# Designing an antibody Fv against a DUF2218 protein

The target is a DUF2218 domain-containing protein from Pseudomonadota.

Target sequence: MIASRGRVATPLAAAYLGRLCKHFAKKVPATWDETRGAADFPFGRCEMEATAEALLFRCAAPDAKALDRLQSVISLHVGMFTKRAPLIVAWTPGDALESH

Starting Fv, numbered sequentially along each chain: VH: EVQLQQSGPDLVKPGASVKISCKTSGYSFNKAEMHWVKQSHGKSLEWIGGIDLLYGVISYNQKFKDKATMTVDKSSSTGYMELRSLTSEDSAVYYCTRGGTIDFDRYYREYWGQGTLVTVSS VL: DIQMTQTTSSLSASLGDRVTITCSASQGIDDDLNWYQQKPDGTVKLLIYYASNLYSGVPSRFSGSGSGTDYSLTISNLEPEDIATYYCQQAEKYPRTFGGGTKLEIK

Structure prediction before any mutation:
Amino acid sequence: MIASRGRVATPLAAAYLGRLCKHFAKKVPATWDETRGAADFPFGRCEMEATAEALLFRCAAPDAKALDRLQSVISLHVGMFTKRAPLIVAWTPGDALESH
Amino acid sequence: EVQLQQSGPDLVKPGASVKISCKTSGYSFNKAEMHWVKQSHGKSLEWIGGIDLLYGVISYNQKFKDKATMTVDKSSSTGYMELRSLTSEDSAVYYCTRGGTIDFDRYYREYWGQGTLVTVSS
Amino acid sequence: DIQMTQTTSSLSASLGDRVTITCSASQGIDDDLNWYQQKPDGTVKLLIYYASNLYSGVPSRFSGSGSGTDYSLTISNLEPEDIATYYCQQAEKYPRTFGGGTKLEIK
């Protein structure tokens, strides 16, 4: 497993987390509460956390292609929250032990 | 402009199979959902199933899981639905649809094919 | 499965009338409810998505309302091209399910 972390700055993180997880749950296994969530895609797992200032992502996948696909899915959905200035997720590499 | 062009009508014998095509143009095939819907004469619409290419998942209505097989060919932007072991109960118009995968997207787009009539006769 | 019920199967109205078509779900669907128009030639078009959002290109005389299990489609100033059958559909859970339809006829 390889991992990455994502961050998008927003004061609406908790609302966006709920919207993401509700949508994901229609397609894949997903669970969430007001500040944390997780979704299990065929190509990897995404864990989410909302703070007062940011929505945080921790992604884990079997290989680089799968991780890139997972990041692309997350980035696409986040970018659609706003009309003209899409929110952009900043991704950084993570540890291979992120999946427990 | 987005277009969904379905294959033409089929007259088929009981026990045979039919494969309906749905060719798409004018949007990103790999970032959308394709769904199939049945409408028997004089009846309501029934959801058969859908493929979400962005998520890589396929979902079937349990009623159709032993009847229908949905596939895609990404290189031709074409979806297919095969119906097997046809009976008169399978005579219907079948629609393909394309839509976005995000239900909170204010720019949501959804498109329907023209329908394909399948007639099963002995 | 979530059952969608349109209790009125056929409705007659005059041009210019305000028409309301109702739809109920067997359980809450959190506004994940679409309205479709099917013309006599079989053409199907989305009118309203997510209970109340007007789809692009649909005339503003169409509107949707409701929440929980009870939803409505309203057509103001009925026009001749509104002769069609109207279906609600929930997309909250698979299998997606449709109401039985309401056929609208002009007197």

All structures and binding outcomes here are computed predictions, untested by experiment.

## Heavy p.Asp52Trp and p.Tyr55Arg, light p.Asp32Tyr

Problem: What do these replacements do to the affinity of the starting design, our initial template?

Solution: They sharply reduce predicted affinity. In the template, heavy Asp52 and light Asp32 form salt bridges with target Lys27 and Lys26 respectively, while heavy Tyr55 nestles against target Phe24, Lys27, Phe41 and His77. The candidate cannot be placed reliably, but removing acids and adding arginine beside lysines probably spoils the charge match.

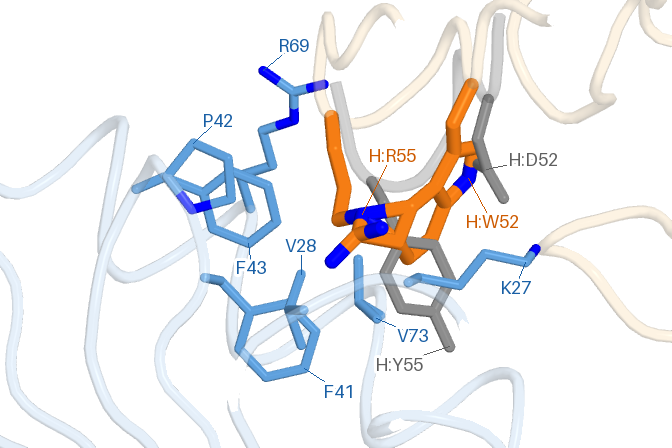
Heavy p.Tyr55Arg and p.Asp52Trp are overlaid on the template's pose near target Lys27 and Phe41, with old side chains gray, new ones orange and target residues blue. These views use one predicted model apiece and draw its polar contacts as dashes; some don't hold up in repeat predictions, and the text doesn't count them.

## Heavy p.Arg106Gly and p.Tyr107Phe

Problem: Is binding worse or better with this pair?

Solution: Worse, as modelled. Both original residues rest against target Lys83, which their successors only graze, and heavy Asp103 loses its salt bridge to target Lys26. Glycine may also loosen this loop, CDR-H3.

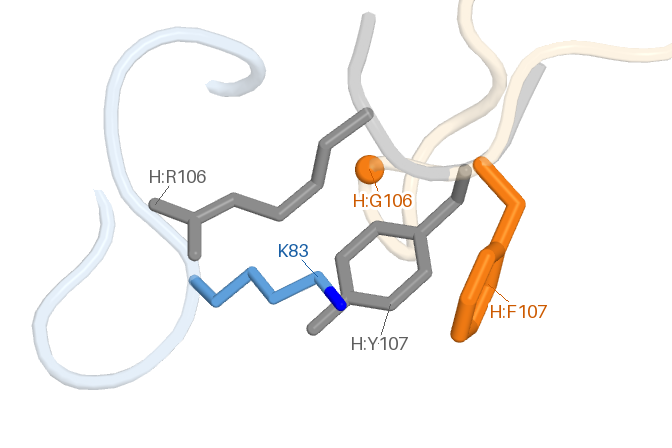
Heavy p.Arg106Gly and p.Tyr107Phe appear beside target Lys83.

## Heavy p.Asp105Glu and p.Arg106Asp

Problem: What is the expected effect of these replacements?

Solution: They are expected to diminish binding. Heavy Asp105 lies against target Met80 and heavy Arg106 against target Lys83, but neither new residue keeps a stable contact. Neighbouring acids may repel each other and shift the loop.

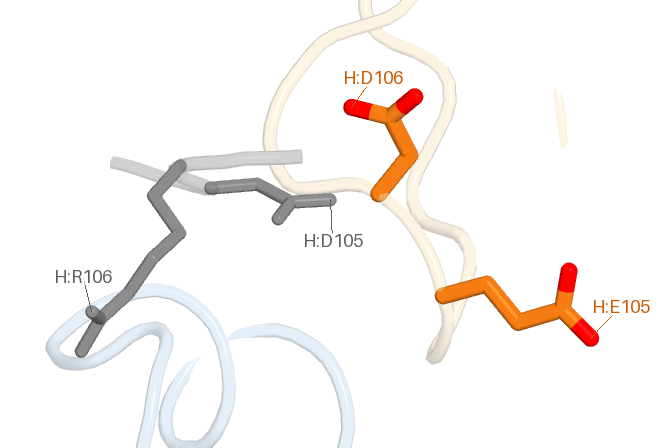
Heavy p.Arg106Asp and p.Asp105Glu are shown with the template overlaid on the candidate's pose.

## Heavy p.Tyr55Phe, light p.Asp30Leu

Problem: Would this candidate hurt the binder's grip?

Solution: No, predicted binding holds about steady, and the template stays. Heavy Phe55 keeps the ring's packing and adds target Val73, while giving up hydrogen bonds to target His23 and His77. Light Leu30 still touches target Lys22 without a salt bridge, and heavy Asp103 loses its bridge to target Lys26. These polar contacts seem dispensable, or offset by packing.

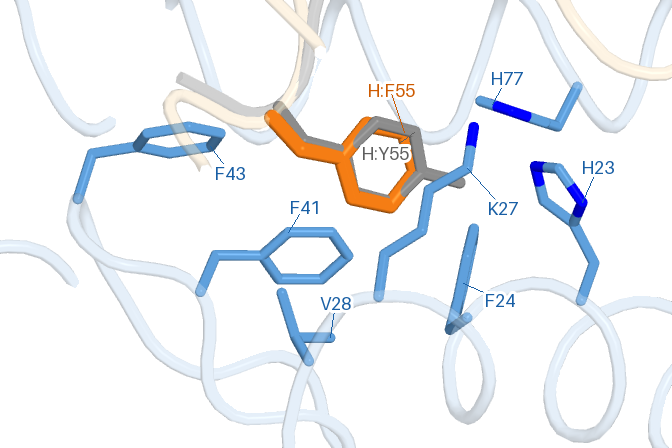
Heavy p.Tyr55Phe sits among target His23, Phe24, Phe41 and His77.

## Heavy p.Gly56Val and p.Arg106His

Problem: Where does this candidate land relative to the template?

Solution: About on par in predicted binding, so it is not adopted. Heavy Val56 reaches target Phe43, where glycine only skimmed Pro42 and Arg69. Heavy His106 keeps target Lys83 and adds Thr82, but heavy Tyr107 slips off that lysine. Gains and losses may cancel.

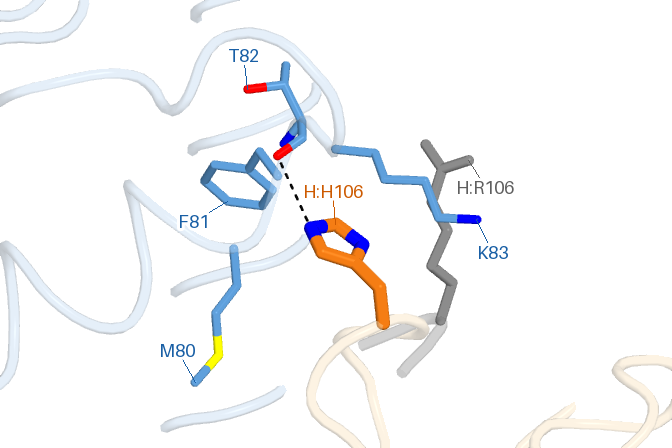
Heavy p.Arg106His appears near target Thr82 and Lys83.

## Heavy p.Glu33Gln, p.Leu53Phe and p.Arg106Ile

Problem: Are these replacements tolerated without loss of affinity?

Solution: No, predicted affinity falls steeply. In the template, heavy Glu33 pairs with target Lys27, heavy Leu53 makes a backbone hydrogen bond with target Arg69, and heavy Arg106 touches target Lys83. No dependable pose emerges for the candidate. Neutralising the glutamate is a plausible cause, though the other replacements may contribute.

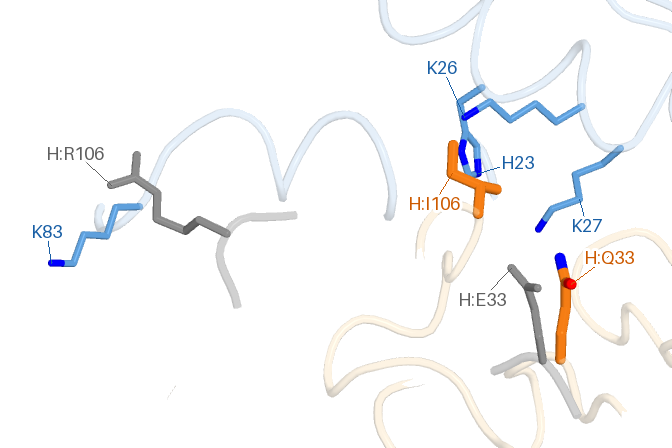
Heavy p.Arg106Ile and p.Glu33Gln are overlaid on the template's pose near target Lys27 and Lys83.

## Heavy p.Tyr55Trp and p.Thr101Asn

Problem: What does this pair do to affinity?

Solution: It reduces predicted affinity. Heavy Trp55 reaches additional target residues, including Val28 and Phe43, but loses tyrosine's hydrogen bonds and its packing against target His77. Heavy Asn101 bonds to target His23, which threonine only brushed, while heavy Leu53 loses its backbone bond with target Arg69. The larger ring may displace its neighbours, so added contacts need not mean a better fit.

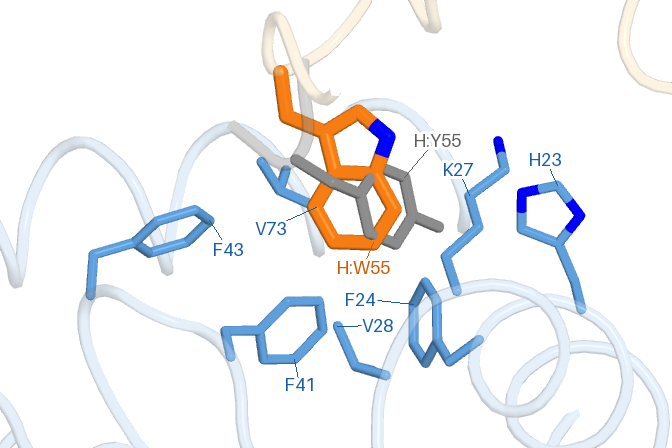
Heavy p.Tyr55Trp sits among target Phe24, Val28, Phe41 and Phe43.

## Heavy p.Tyr55Phe and p.Phe104Ser, light p.Asp32Ser

Problem: Is binding worse or better with these replacements?

Solution: Worse, by prediction. Heavy Ser104 abandons phenylalanine's contacts with target Arg19, Leu20, His23 and Phe81, and target Lys26 loses its salt bridges to light Asp32 and heavy Asp103. Heavy Phe55 packs as it did in the earlier neutral candidate, making the serines the likelier causes.

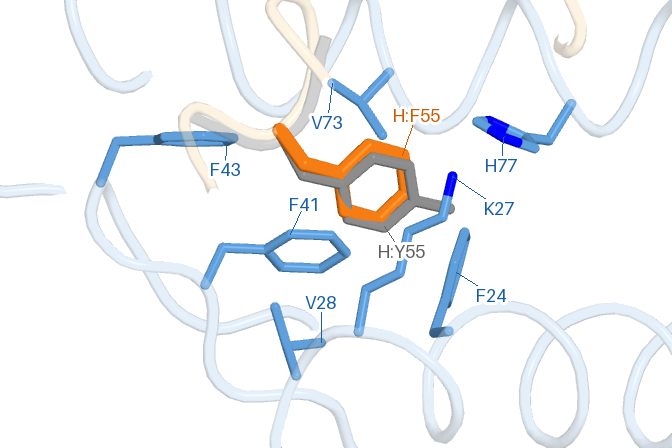
Heavy p.Tyr55Phe appears with target Phe24, Phe41, Val73 and His77.

## Heavy p.Leu54Thr, light p.Tyr94Phe

Problem: What effect should we expect from this pair?

Solution: Binding is expected to weaken. Heavy Leu54 covers target Val73 and Leu76, whereas threonine offers only a backbone hydrogen bond with target Arg69. Light residue 94 is peripheral either way, so the lost hydrophobic cover probably matters more.

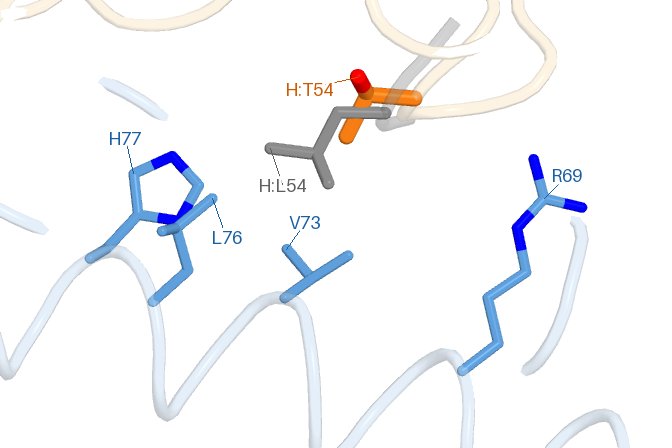
Heavy p.Leu54Thr appears near target Arg69, Val73 and Leu76.

## Heavy p.Met34Ile and p.Ile102Val

Problem: Would these replacements loosen the binder's hold?

Solution: No, they improve predicted binding, and both enter the template. Heavy Val102 settles against target Met80, where isoleucine had no lasting contact, although heavy Tyr107 eases off target Lys83. The smaller hydrophobic side chain may fit more easily. Heavy residue 34 stays off the target but could help indirectly.

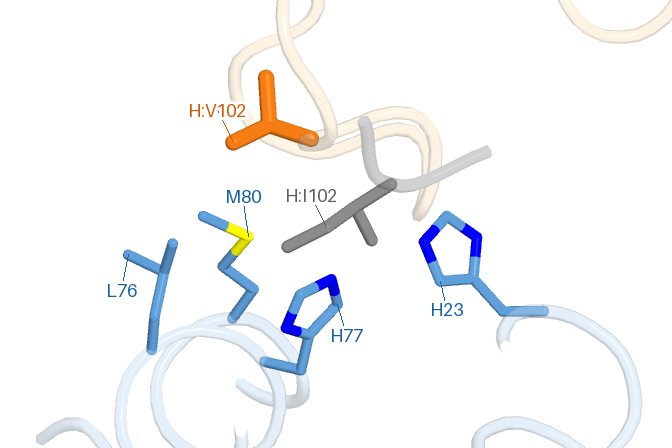
Heavy p.Ile102Val appears with target His23, Leu76, His77 and Met80.

## Heavy p.Leu53Asn, p.Thr101Ser and p.Tyr107Lys

Problem: Where does this candidate stand against the template?

Solution: Far above it in predicted binding, and all three replacements carry forward. Where threonine made only glancing contact, heavy Ser101 forms backbone hydrogen bonds with target His23 and Lys27, plus a further bond to that lysine. Heavy Asn53 keeps the backbone bond with target Arg69, and heavy Lys107 gives up tyrosine's faint touch on target Lys83.

Elsewhere, heavy Lys31 meets target Leu76 and heavy Val102 meets target His77, while light Glu92 loses a salt bridge to target Lys22. Serine may let the loop sit closer, though its effect is not isolated.

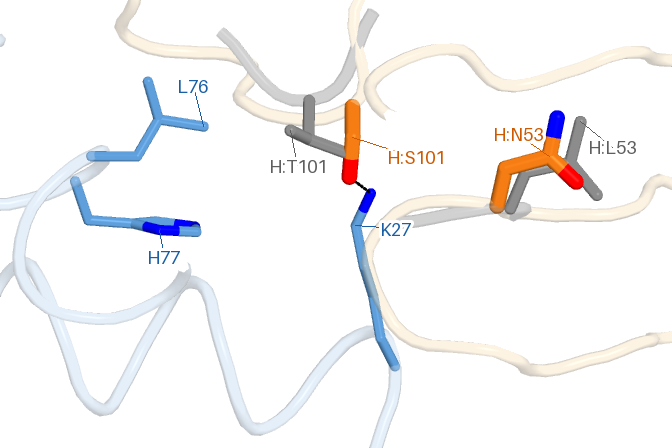
Heavy p.Thr101Ser and p.Leu53Asn appear with target Lys27, Leu76 and His77.

## Heavy p.Gly99Ser, light p.Tyr55Glu

Problem: Is this pair tolerated without loss of affinity?

Solution: No, computed affinity drops. Neither position engages the target before or after. Light Glu92 gains salt bridges to target Lys22 and Lys26, while heavy Lys31 leaves target Leu76. These contacts do not clearly explain the decline.

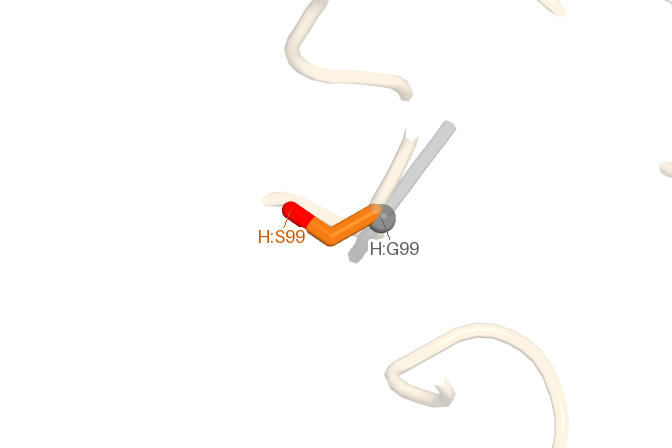
Heavy p.Gly99Ser is shown with no target residue close enough to draw.

## Heavy p.Leu54Glu, p.Tyr55Phe and p.Asp105Ile

Problem: What do these replacements do to affinity?

Solution: They greatly reduce it in the prediction, which yields no trustworthy pose. Glutamate brings charge to where heavy Leu54 covers hydrophobic target Val73 and Leu76, a likely penalty. Replacing heavy Asp105 may also disturb its contact with target Met80. Heavy Phe55, tolerated earlier despite lacking tyrosine's hydroxyl, is less suspect.

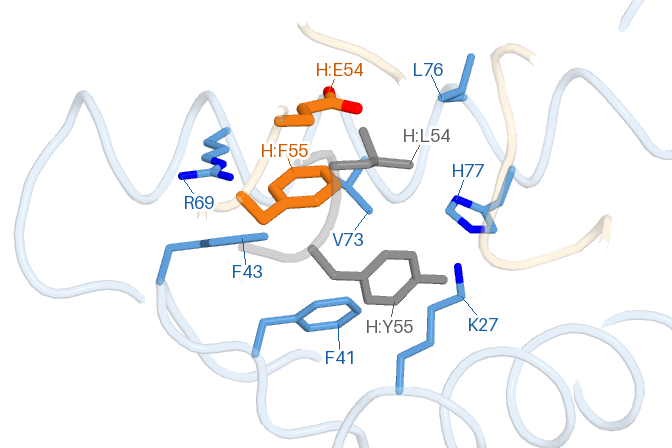
Heavy p.Tyr55Phe and p.Leu54Glu are overlaid on the template's pose near target Phe41, Val73 and Leu76.

## Heavy p.Gly99Ser and p.Gly100Pro

Problem: Is binding worse or better with both glycines replaced?

Solution: Better, as modelled, and this candidate becomes the template. Neither position holds the target before or after, yet heavy Val102 gains packing against target His23 and Leu76, and heavy Asp105 gains a salt bridge to target Arg19. Proline may steady CDR-H3 in a useful shape. Heavy Ser99 also appeared in a poorer candidate, but neither replacement is tested alone.

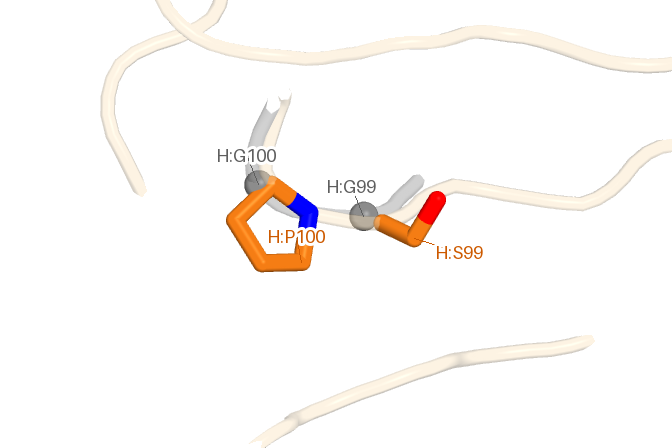
Heavy p.Gly99Ser and p.Gly100Pro are shown with no target residue in drawing range.

## Heavy p.Asp52Ser and p.Asp103Thr

Problem: What is the expected effect of replacing these aspartates?

Solution: Binding is expected to diminish. Heavy Ser52 loses the salt bridge to target Lys27. Heavy Thr103 bonds to target His23, where aspartate merely grazed target Met80, but heavy Ser101 loses its backbone bonds. The new contacts apparently cannot repay the losses around the lysine.

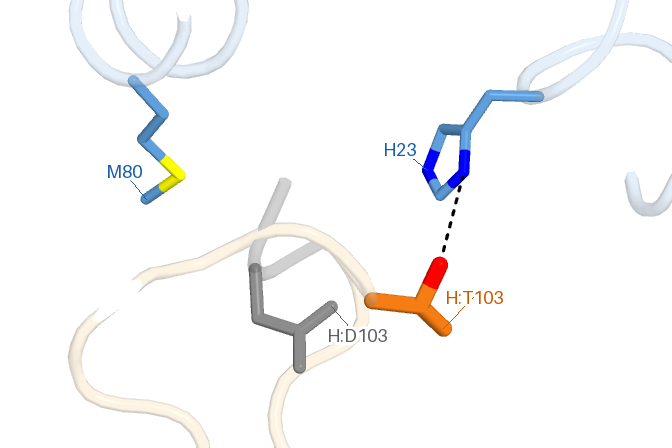
Heavy p.Asp103Thr appears with target His23 and Met80.

## Heavy p.Gly56Gln and p.Val57Gly

Problem: Would this pair hurt the binder's grip?

Solution: Yes, predicted binding weakens severely. Heavy Gln56 leans on target Arg69, which glycine hardly reached, but heavy Gly57 loses valine's contact with target Pro42. Heavy Ser101 also loses a hydrogen bond to target Lys27, and heavy Val102 leaves target His23, suggesting that the disturbance spreads between loops.

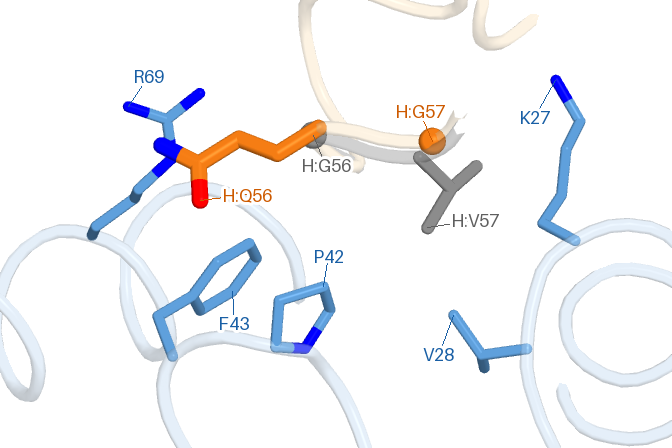
Heavy p.Gly56Gln and p.Val57Gly appear near target Pro42, Phe43 and Arg69.

## The resulting design

The best design carries heavy p.Met34Ile, p.Leu53Asn, p.Gly99Ser, p.Gly100Pro, p.Thr101Ser, p.Ile102Val and p.Tyr107Lys, with the light chain unchanged. It is predicted to bind far better than the start, through a confidently modelled interface.

Final sequence: VH: EVQLQQSGPDLVKPGASVKISCKTSGYSFNKAEIHWVKQSHGKSLEWIGGIDNLYGVISYNQKFKDKATMTVDKSSSTGYMELRSLTSEDSAVYYCTRSPSVDFDRKYREYWGQGTLVTVSS VL: DIQMTQTTSSLSASLGDRVTITCSASQGIDDDLNWYQQKPDGTVKLLIYYASNLYSGVPSRFSGSGSGTDYSLTISNLEPEDIATYYCQQAEKYPRTFGGGTKLEIK

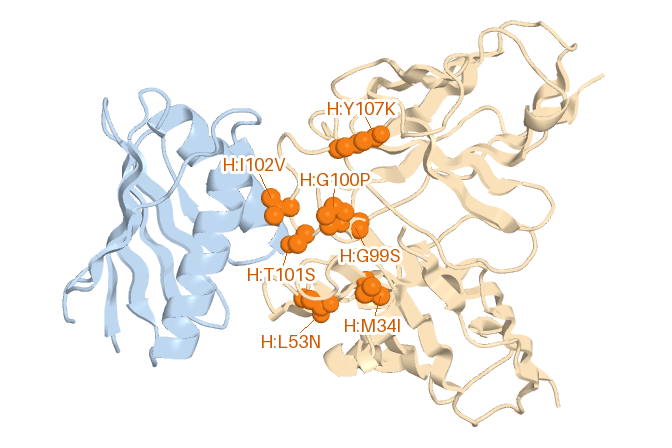
The whole final complex shows the target in pale blue, the binder in pale orange and the side chains that differ from the start as orange spheres.

## What this target wants from a binder

The predictions favor acids facing the target's lysines: heavy Glu33 and Asp52 at target Lys27, and light Asp32 at target Lys26. The charge on light Asp30 appears less important.

They also favor hydrophobic cover, with heavy Leu54 on target Val73 and Leu76, heavy Val57 on target Pro42, and heavy Phe104 against target Leu20 and Phe81. Tyrosine or phenylalanine suits heavy position 55, beside target Phe24 and Phe41.

In CDR-H3, the favored combination is heavy Ser99 and Pro100 away from the target, a small hydrogen-bonding Ser101 and a compact Val102. Heavy Asp105, paired with target Arg19, and heavy Arg106 are worth keeping, though histidine seems tolerated at the latter position.

Because replacements come in groups, these individual roles remain inferences. Overall, the predictions argue against removing the acids around target Lys27, making heavy position 54 polar, putting tryptophan or arginine at heavy 55, or stripping the packing side chains from heavy 57, 104 and 106.